Designing a nanobody against a Pseudodonghicola xiamenensis globin

The chemical problem at this site is a largely helical surface where greasy side chains lie among charged and polar ones. A binder has to cover the nonpolar parts without leaving the polar groups short of partners. The target is a globin domain-containing protein from Pseudodonghicola xiamenensis, and the sequence used may be just one domain of it.

Target: MILATTEGLRKTLPLVFGKKAAIADQFFDKVFLTAPEMRQFFPHNYGRRKELFATFLTQVALGAECDGVMEQVAQQLATRHRTLGVRPEHYRVGNQALAEAFKTTLADRLSAEELRRWIDVFTRFNQRLAELAA

Starting nanobody: QVQLQESGGGLVQAGGSLRLSCAASGSISSFDLLGWYRQAPGKLRELVAAIILGTLYVYADSVKGRFTISRDNAKNTVYLQMNSLKAEDTAVYYCNAFKPTDETYYDYWGQGTQVTVSS

Backbone model:
């Protein structure tokens, strides 16, 4: 359903962006609790970590309209991840943490279908990213 | 409220070039996405090219290497340079400016300009 894909995330972007700080907090809390060694991959400064997360959120959400655009974003980020030494197990931790952060933060703002779509987009992106970074 | 007006479409032979312009009635510098979409008869509208967050320039696979998106913030204008045109590029081309905020979103579209590529 190409039209739904093209418009799929734009309608709910304001609801999600209104919570981007809370989503980032949940994401990093879960990542660092589960895999403390992953702290090395992120800026220590809280504000810079939130900026990194917001940039990631924006690029993936806006890029989701076209698989070719998503591929370009993933290629760019994968090069950075290889330089940092991110390993496959770290992607699994990050994927789980992000899905949980979306669920925890957005369950009362999005329908179940809308929430599933957001999680699916980011899961597919992160799977592709892990493939490219391997 | 921003209004977008496309121009520069027309009839062109395969292999030829066209430059589309999108004149905005206000500032374009703050939009998270400035882009060109196209819709051929009987098909869904598809993304052709975009500038995301002012720095990431992206293209659909079908136009990569042939089309170039650009902008001039001082003139509030977005461009699409289309080279090596093919029959499958025939479509109505739409300019889009998109900005989500914490409370709402702004999603402006032009009326479209026809591009027809003849063999």
């Amino acid at each position: 359903m190409i039209l739904a894909t093209t418009e799929g995330l734009r309608k709910t972007l304001p609801l999600v962006f209104g919570k981007k700080a809370a989503i980032a907090d949940q994401f990093f809390d879960k990542v660092f609790l589960t895999a403390p060694e992953m702290r090395q991959f992120f800026p220590h400064n809280y504000g810079r970590r939130k900026e990194l997360f917001a940039t990631f959120l924006t690029q993936v959400a806006l890029g989701a309209e076209c698989d070719g655009v998503m591929e370009q974003v993933a290629q760019q980020l994968a090069t950075r991840h290889r330089t940092l030494g991110v390993r496959p197990e770290h992607y699994r931790v990050g994927n789980q943490a992000l899905a949980e952060a979306f669920k925890t933060t957005l369950a009362d703002r999005l329908s179940a279908e809308e929430l599933r779509r957001w999680i699916d987009v980011f899961t597919r992106f992160n799977q592709r990213l892990a493939e490219l970074a391997a | 409220q921003v209004q977008l007006q496309e121009s520069g479409g027309g009839l062109v032979q395969a292999g030829g070039s066209l430059r589309l312009s999108c004149a905005a009635s206000g500032s374009i510098s703050s939009f998270d996405l400035l882009g060109w979409y196209r819709q051929a008869p009987g098909k869904l509208r598809e993304l052709v090219a975009a500038i995301i967050l002012g720095t990431l320039y992206v293209y659909a696979d079908s136009v990569k290497g042939r089309f170039t998106i650009s902008r001039d913030n001082a003139k509030n204008t977005v461009y699409l340079q289309m080279n090596s045109l093919k029959a499958e590029d025939t479509a109505v081309y739409y300019c889009n400016a998109f900005k989500p905020t914490d409370e709402t979103y702004y999603d402006y579209w032009g009326q479209g300009t026809q591009v027809t590529v003849s063999s």

All structures here are predicted, and every change in binding is a model's assessment of them rather than a measurement. Residues are numbered sequentially along each chain, without an antibody numbering scheme. Each step makes one mutation in the running best, initially the starting nanobody, and is compared with it.

1. Y57F, in CDR2, is predicted to be tolerated, with about the same affinity. The binder's Tyr57 only grazes the target's Gln72, and phenylalanine does likewise. The hydroxyl that is removed seems to have no job at the interface. The running best keeps its tyrosine.

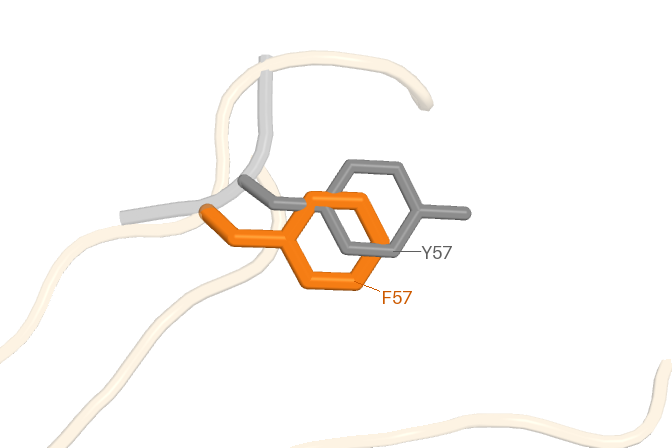
Y57F, with no target residue near enough to draw; close-ups show the old side chain in gray, the new one in orange and target residues in blue. Throughout, dashed lines are the polar contacts of just the one model drawn; the description keeps to bonds found in a majority of the models.

2. With I52Q, also in CDR2, predicted affinity decreases. The binder's Ile52 rests against the target's Leu62, whereas the glutamine variant cannot be placed reliably on the target. A flexible, polar amide is probably a poor substitute for a branched hydrocarbon beside that leucine. Ile52 stays.

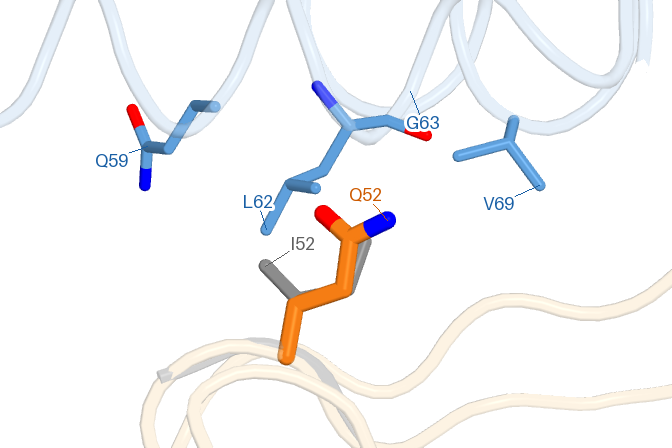
I52Q overlaid on the earlier design's pose, with the target's Gln59, Leu62, Gly63 and Val69.

3. N96I, in CDR3, makes the nanobody far less likely to bind, by the model. Its Asn96 hydrogen-bonds to the target's Arg10, and with isoleucine no dependable binding pose emerges. Isoleucine's side chain cannot accept a hydrogen bond, so it would likely crowd the arginine's charged tip while offering nothing in return. The mutation is dropped.

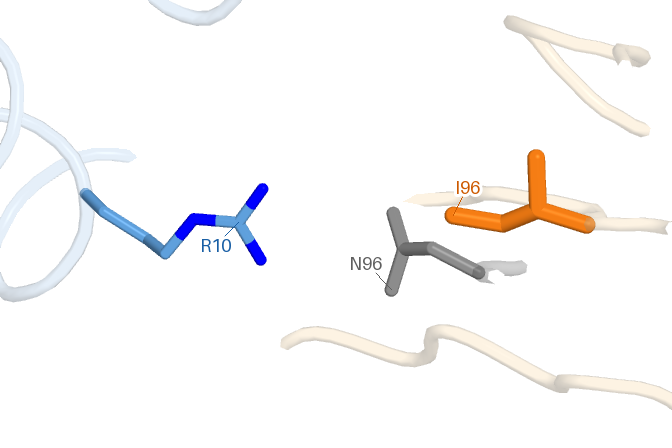
N96I beside the target's Arg10.

4. For D32L, in CDR1, the predicted effect is negative. The binder's Asp32 makes only glancing contact with the target's Leu62. Leucine might seem a natural partner there, yet the variant's placement is uncertain. So faint an original contact does not explain the loss, though the loop may need a small polar residue here. Asp32 remains.

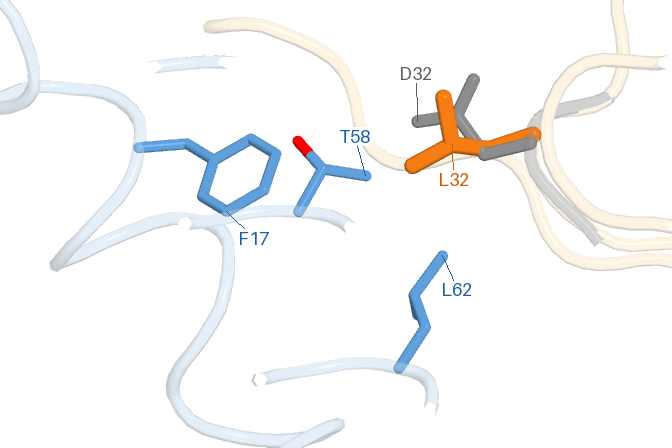
D32L superimposed on the earlier design's pose, with the target's Phe17, Thr58 and Leu62.

5. D102T, in CDR3, leaves predicted affinity essentially unchanged. The binder's Asp102 lies against the target's Gly18 and forms a salt bridge with Lys20. Threonine keeps the glycine contact but gives up the charge pair. That bridge apparently contributes little, as is common where water competes for both charges. The running best is unchanged.

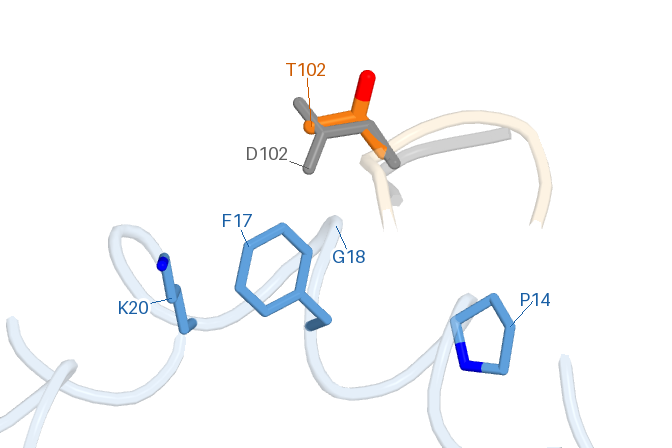
D102T with the target's Pro14, Phe17, Gly18 and Lys20.

6. Y57A is predicted to be tolerated, with no real gain or loss. The binder's CDR2 still brushes the target's Gln72 after the whole aromatic ring is removed. Together with step 1, this suggests that the side chain does little for recognition. Alanine is not carried forward.

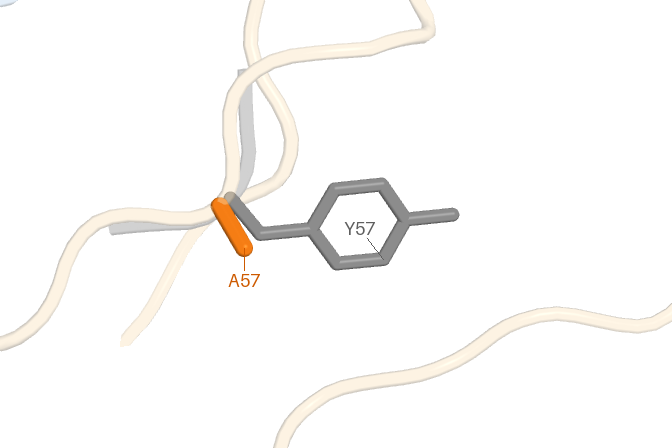
Y57A, with no target residue close enough to be shown.

7. Predicted affinity is lower with L56F. The binder's Leu56, in CDR2, sits against Val73 on a target helix, and the phenylalanine variant yields no trustworthy pose. Both side chains are hydrophobic, so shape is the likelier issue: a broad, rigid ring may not fit where leucine does. Leu56 is retained.

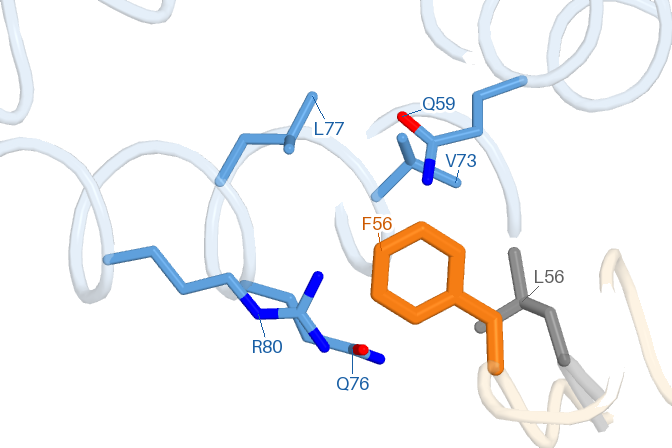
L56F among the target's Gln59, Val73, Gln76, Leu77 and Arg80.

8. D107L, in CDR3, is predicted to be damaging. The binder's Asp107 forms a salt bridge with the target's Arg10, which leucine cannot do, and the model no longer settles on a pose. This charge pair seems to matter more than the one removed in step 5, perhaps because Arg10 is surrounded by binder residues and has less access to water. The aspartate stays.

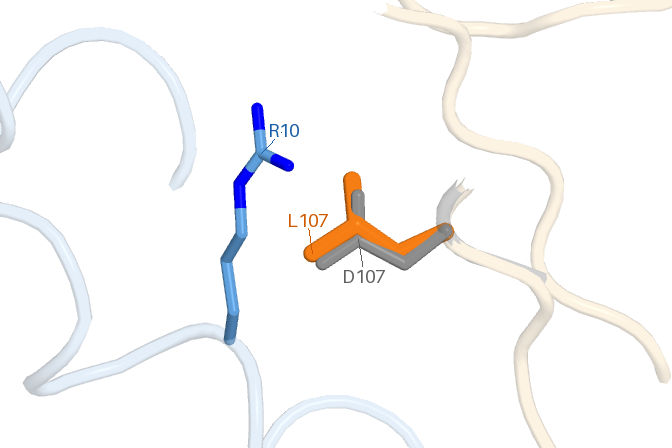
D107L laid onto the earlier design's pose, next to the target's Arg10.

9. With N96T, predicted affinity decreases sharply. The hydrogen bond from the binder's Asn96 to the target's Arg10 is again at stake, and again no reliable complex is found. Threonine is polar, but it is shorter than asparagine and, like isoleucine, branches next to the backbone. The position probably needs the reach and geometry of the amide, so polarity alone is not enough. Asn96 is kept.

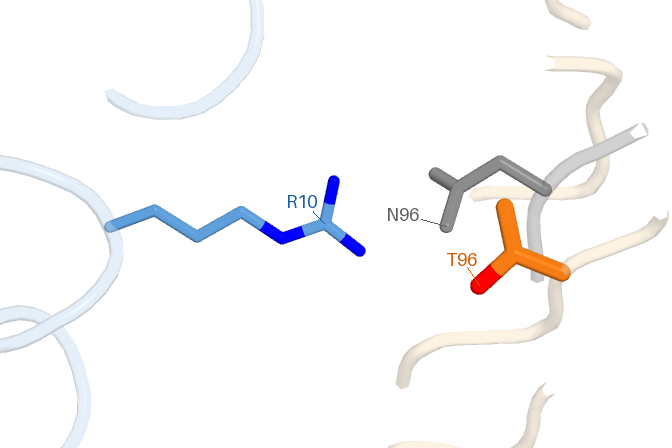
N96T with the target's Arg10.

10. T55D, in CDR2, makes the nanobody more likely to bind, by the model. Neither threonine nor aspartate at this binder position touches the target consistently, and elsewhere the binder's Asp102 loses its contact with the target's Gly18. The contacts therefore do not account for the gain. An effect on loop shape or a longer-range attraction is possible, but unproven. T55D enters the running best.

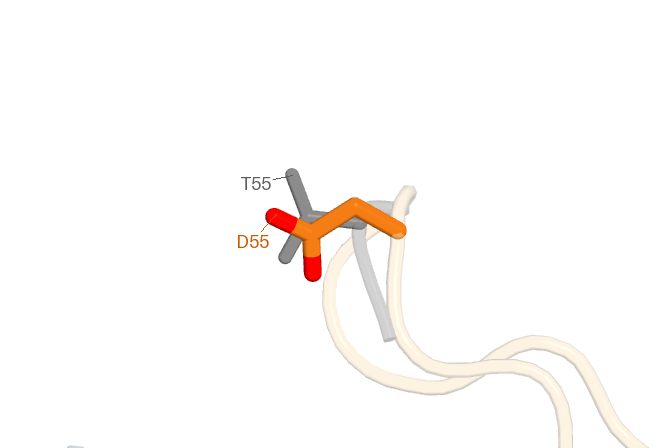
T55D, with no target residue lying near enough to appear.

11. For P100L, in CDR3, the predicted effect is positive. In the running best, the binder's Pro100 leans on the target's Phe17, while leucine spreads across Leu13, Pro14 and Phe17. These residues make a nonpolar patch on a helix, and the longer side chain plausibly shields more of it from water. The running best becomes T55D+P100L.

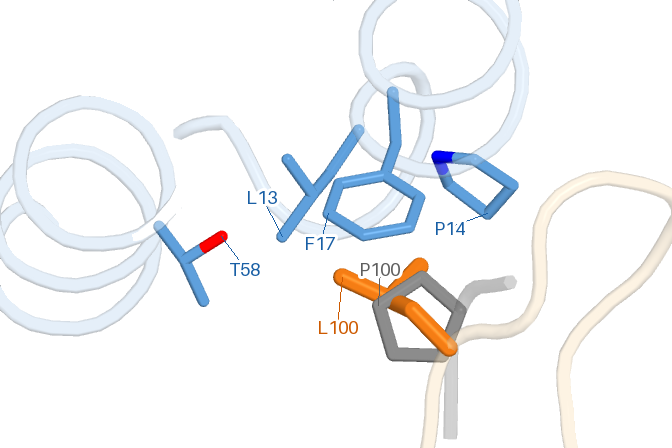
P100L with the target's Leu13, Pro14, Phe17 and Thr58.

12. V58P is predicted to be severely damaging. The binder's Val58, in CDR2, nestles against the target's Val69 and Gln72, and the proline variant has no well-defined pose. Proline lacks a backbone NH and restricts the chain's angles, so it may distort this stretch as well as spoil the packing. That could also disturb the neighbouring Tyr59, whose backbone hydrogen-bonds to the target's Gln72 in the starting complex. Val58 stays.

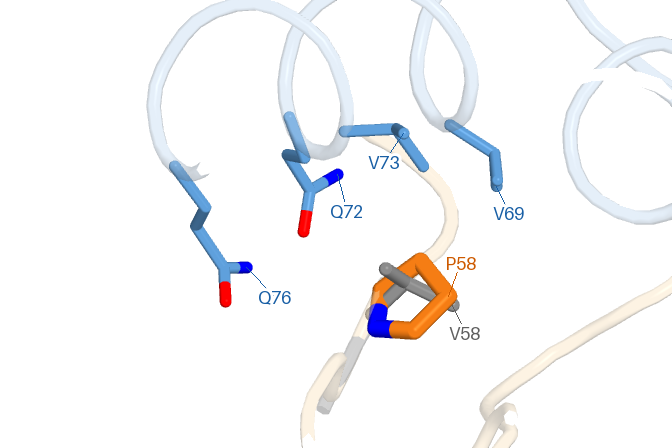
V58P overlaid on the earlier design's pose, with the target's Val69, Gln72, Val73 and Gln76.

13. Predicted affinity is lower with L33I, in CDR1. Both isomers contact the target's Leu62, but the surroundings shift. The binder's Leu53 gains a backbone hydrogen bond to the target's Gln59, and its Tyr105 comes to rest on Arg10. Meanwhile, the binder's framework Tyr37 loses its hydrogen bonds to Arg10 and Glu65, and Asn96 loses its bond to Arg10. Those losses probably outweigh the gains, particularly given how sensitive Asn96 is in steps 3 and 9. Leu33 is retained.

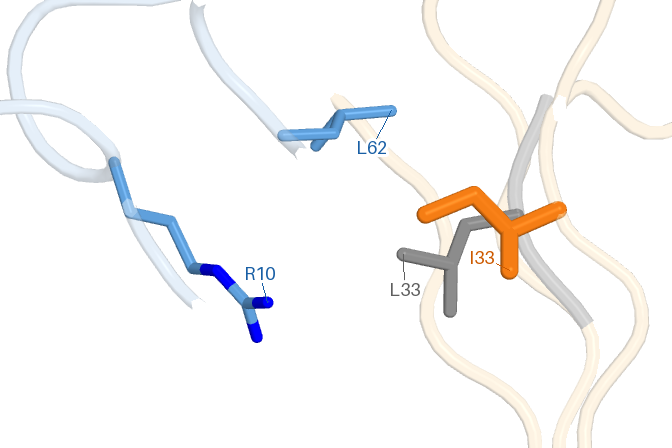
L33I with the target's Arg10 and Leu62.

14. D32N is predicted to be advantageous. Where the binder's Asp32 only skims the target's Leu62, asparagine settles against Thr58. In CDR2, the backbones of the binder's Leu53 and Gly54 also gain hydrogen bonds, to the target's Gln59 and Arg80 respectively. Asparagine drops the charge while keeping the size and polarity that leucine did not preserve in step 4, which may let both loops sit more snugly. The running best is now D32N+T55D+P100L.

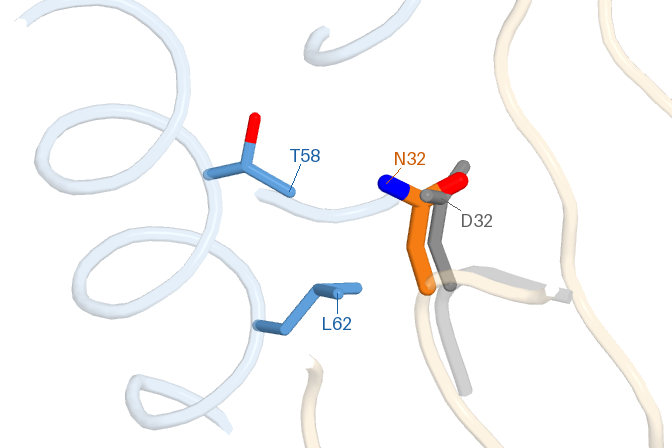
D32N with the target's Thr58 and Leu62.

15. Y57F, tried in this new background, has a neutral predicted effect. The binder's Tyr57 now hydrogen-bonds to the target's Gln76 through its backbone, and phenylalanine preserves that bond. A main-chain interaction does not require the hydroxyl, which is consistent with the result. The running best keeps tyrosine.

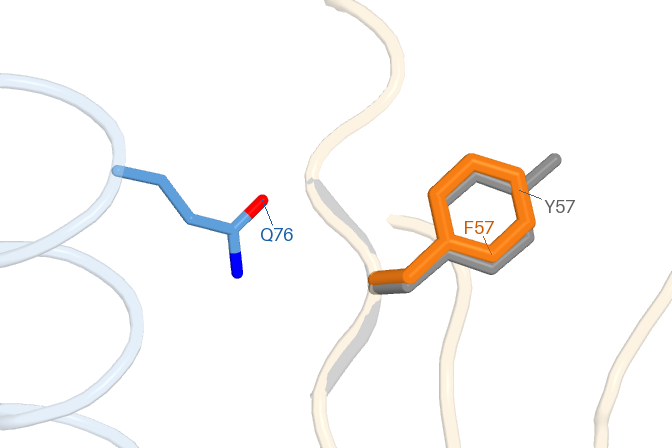
Y57F beside the target's Gln76.

16. L33K is predicted to be tolerated, leaving affinity about level. The binder's Leu33 contacts the target's Leu62, whereas lysine lies against Cys66 and forms a salt bridge with Glu65, at the price of bringing a positive charge near Arg10. The binder's Tyr37 loses its hydrogen bonds to Arg10 and Glu65. Its Asn32 moves from Thr58 to Leu62, Leu100 also reaches Leu62, and Phe98 picks up Leu13. The gains and losses appear to cancel, and the lysine is not adopted.

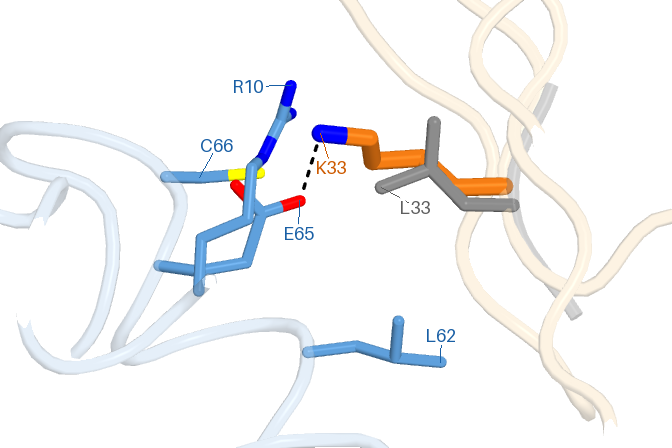
L33K with the target's Arg10, Leu62, Glu65 and Cys66.

The best design overall is D32N+T55D+P100L. Its predicted affinity is much higher than that of the starting nanobody, and its interface is modelled with confidence.

Final nanobody: QVQLQESGGGLVQAGGSLRLSCAASGSISSFNLLGWYRQAPGKLRELVAAIILGDLYVYADSVKGRFTISRDNAKNTVYLQMNSLKAEDTAVYYCNAFKLTDETYYDYWGQGTQVTVSS

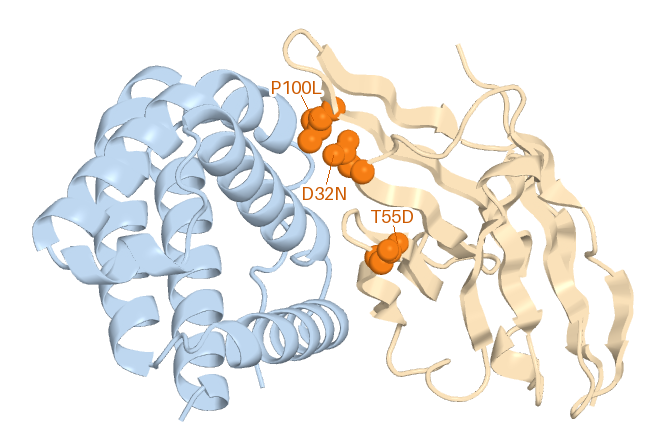
The final complex, with the target in pale blue, the nanobody in pale orange and the side chains changed by D32N+T55D+P100L as orange spheres.

For this target, the predictions favor a binder that gives Arg10 well-placed polar partners. That means the amide of Asn96 and the carboxylate of Asp107, supported by Tyr37, which also bonds to the target's Glu65. They favor aliphatic side chains on the nonpolar patches: the binder's Leu100 on Leu13, Pro14 and Phe17, Ile52 on Leu62, Leu56 on Val73, and Val58 on Val69. The binder's Leu33 and Phe98 also cover Leu62, although lysine is tolerated at 33. A small neutral amide does best among the residues tried at binder position 32, and aspartate is preferred at 55 for reasons that remain unclear.

The side chain of the binder's Tyr57 and the salt bridge from its Asp102 look dispensable. The changes to avoid, by the model, are isoleucine or threonine at 96 and proline at 58 above all, followed by leucine at 32 or 107, isoleucine at 33, glutamine at 52 and phenylalanine at 56.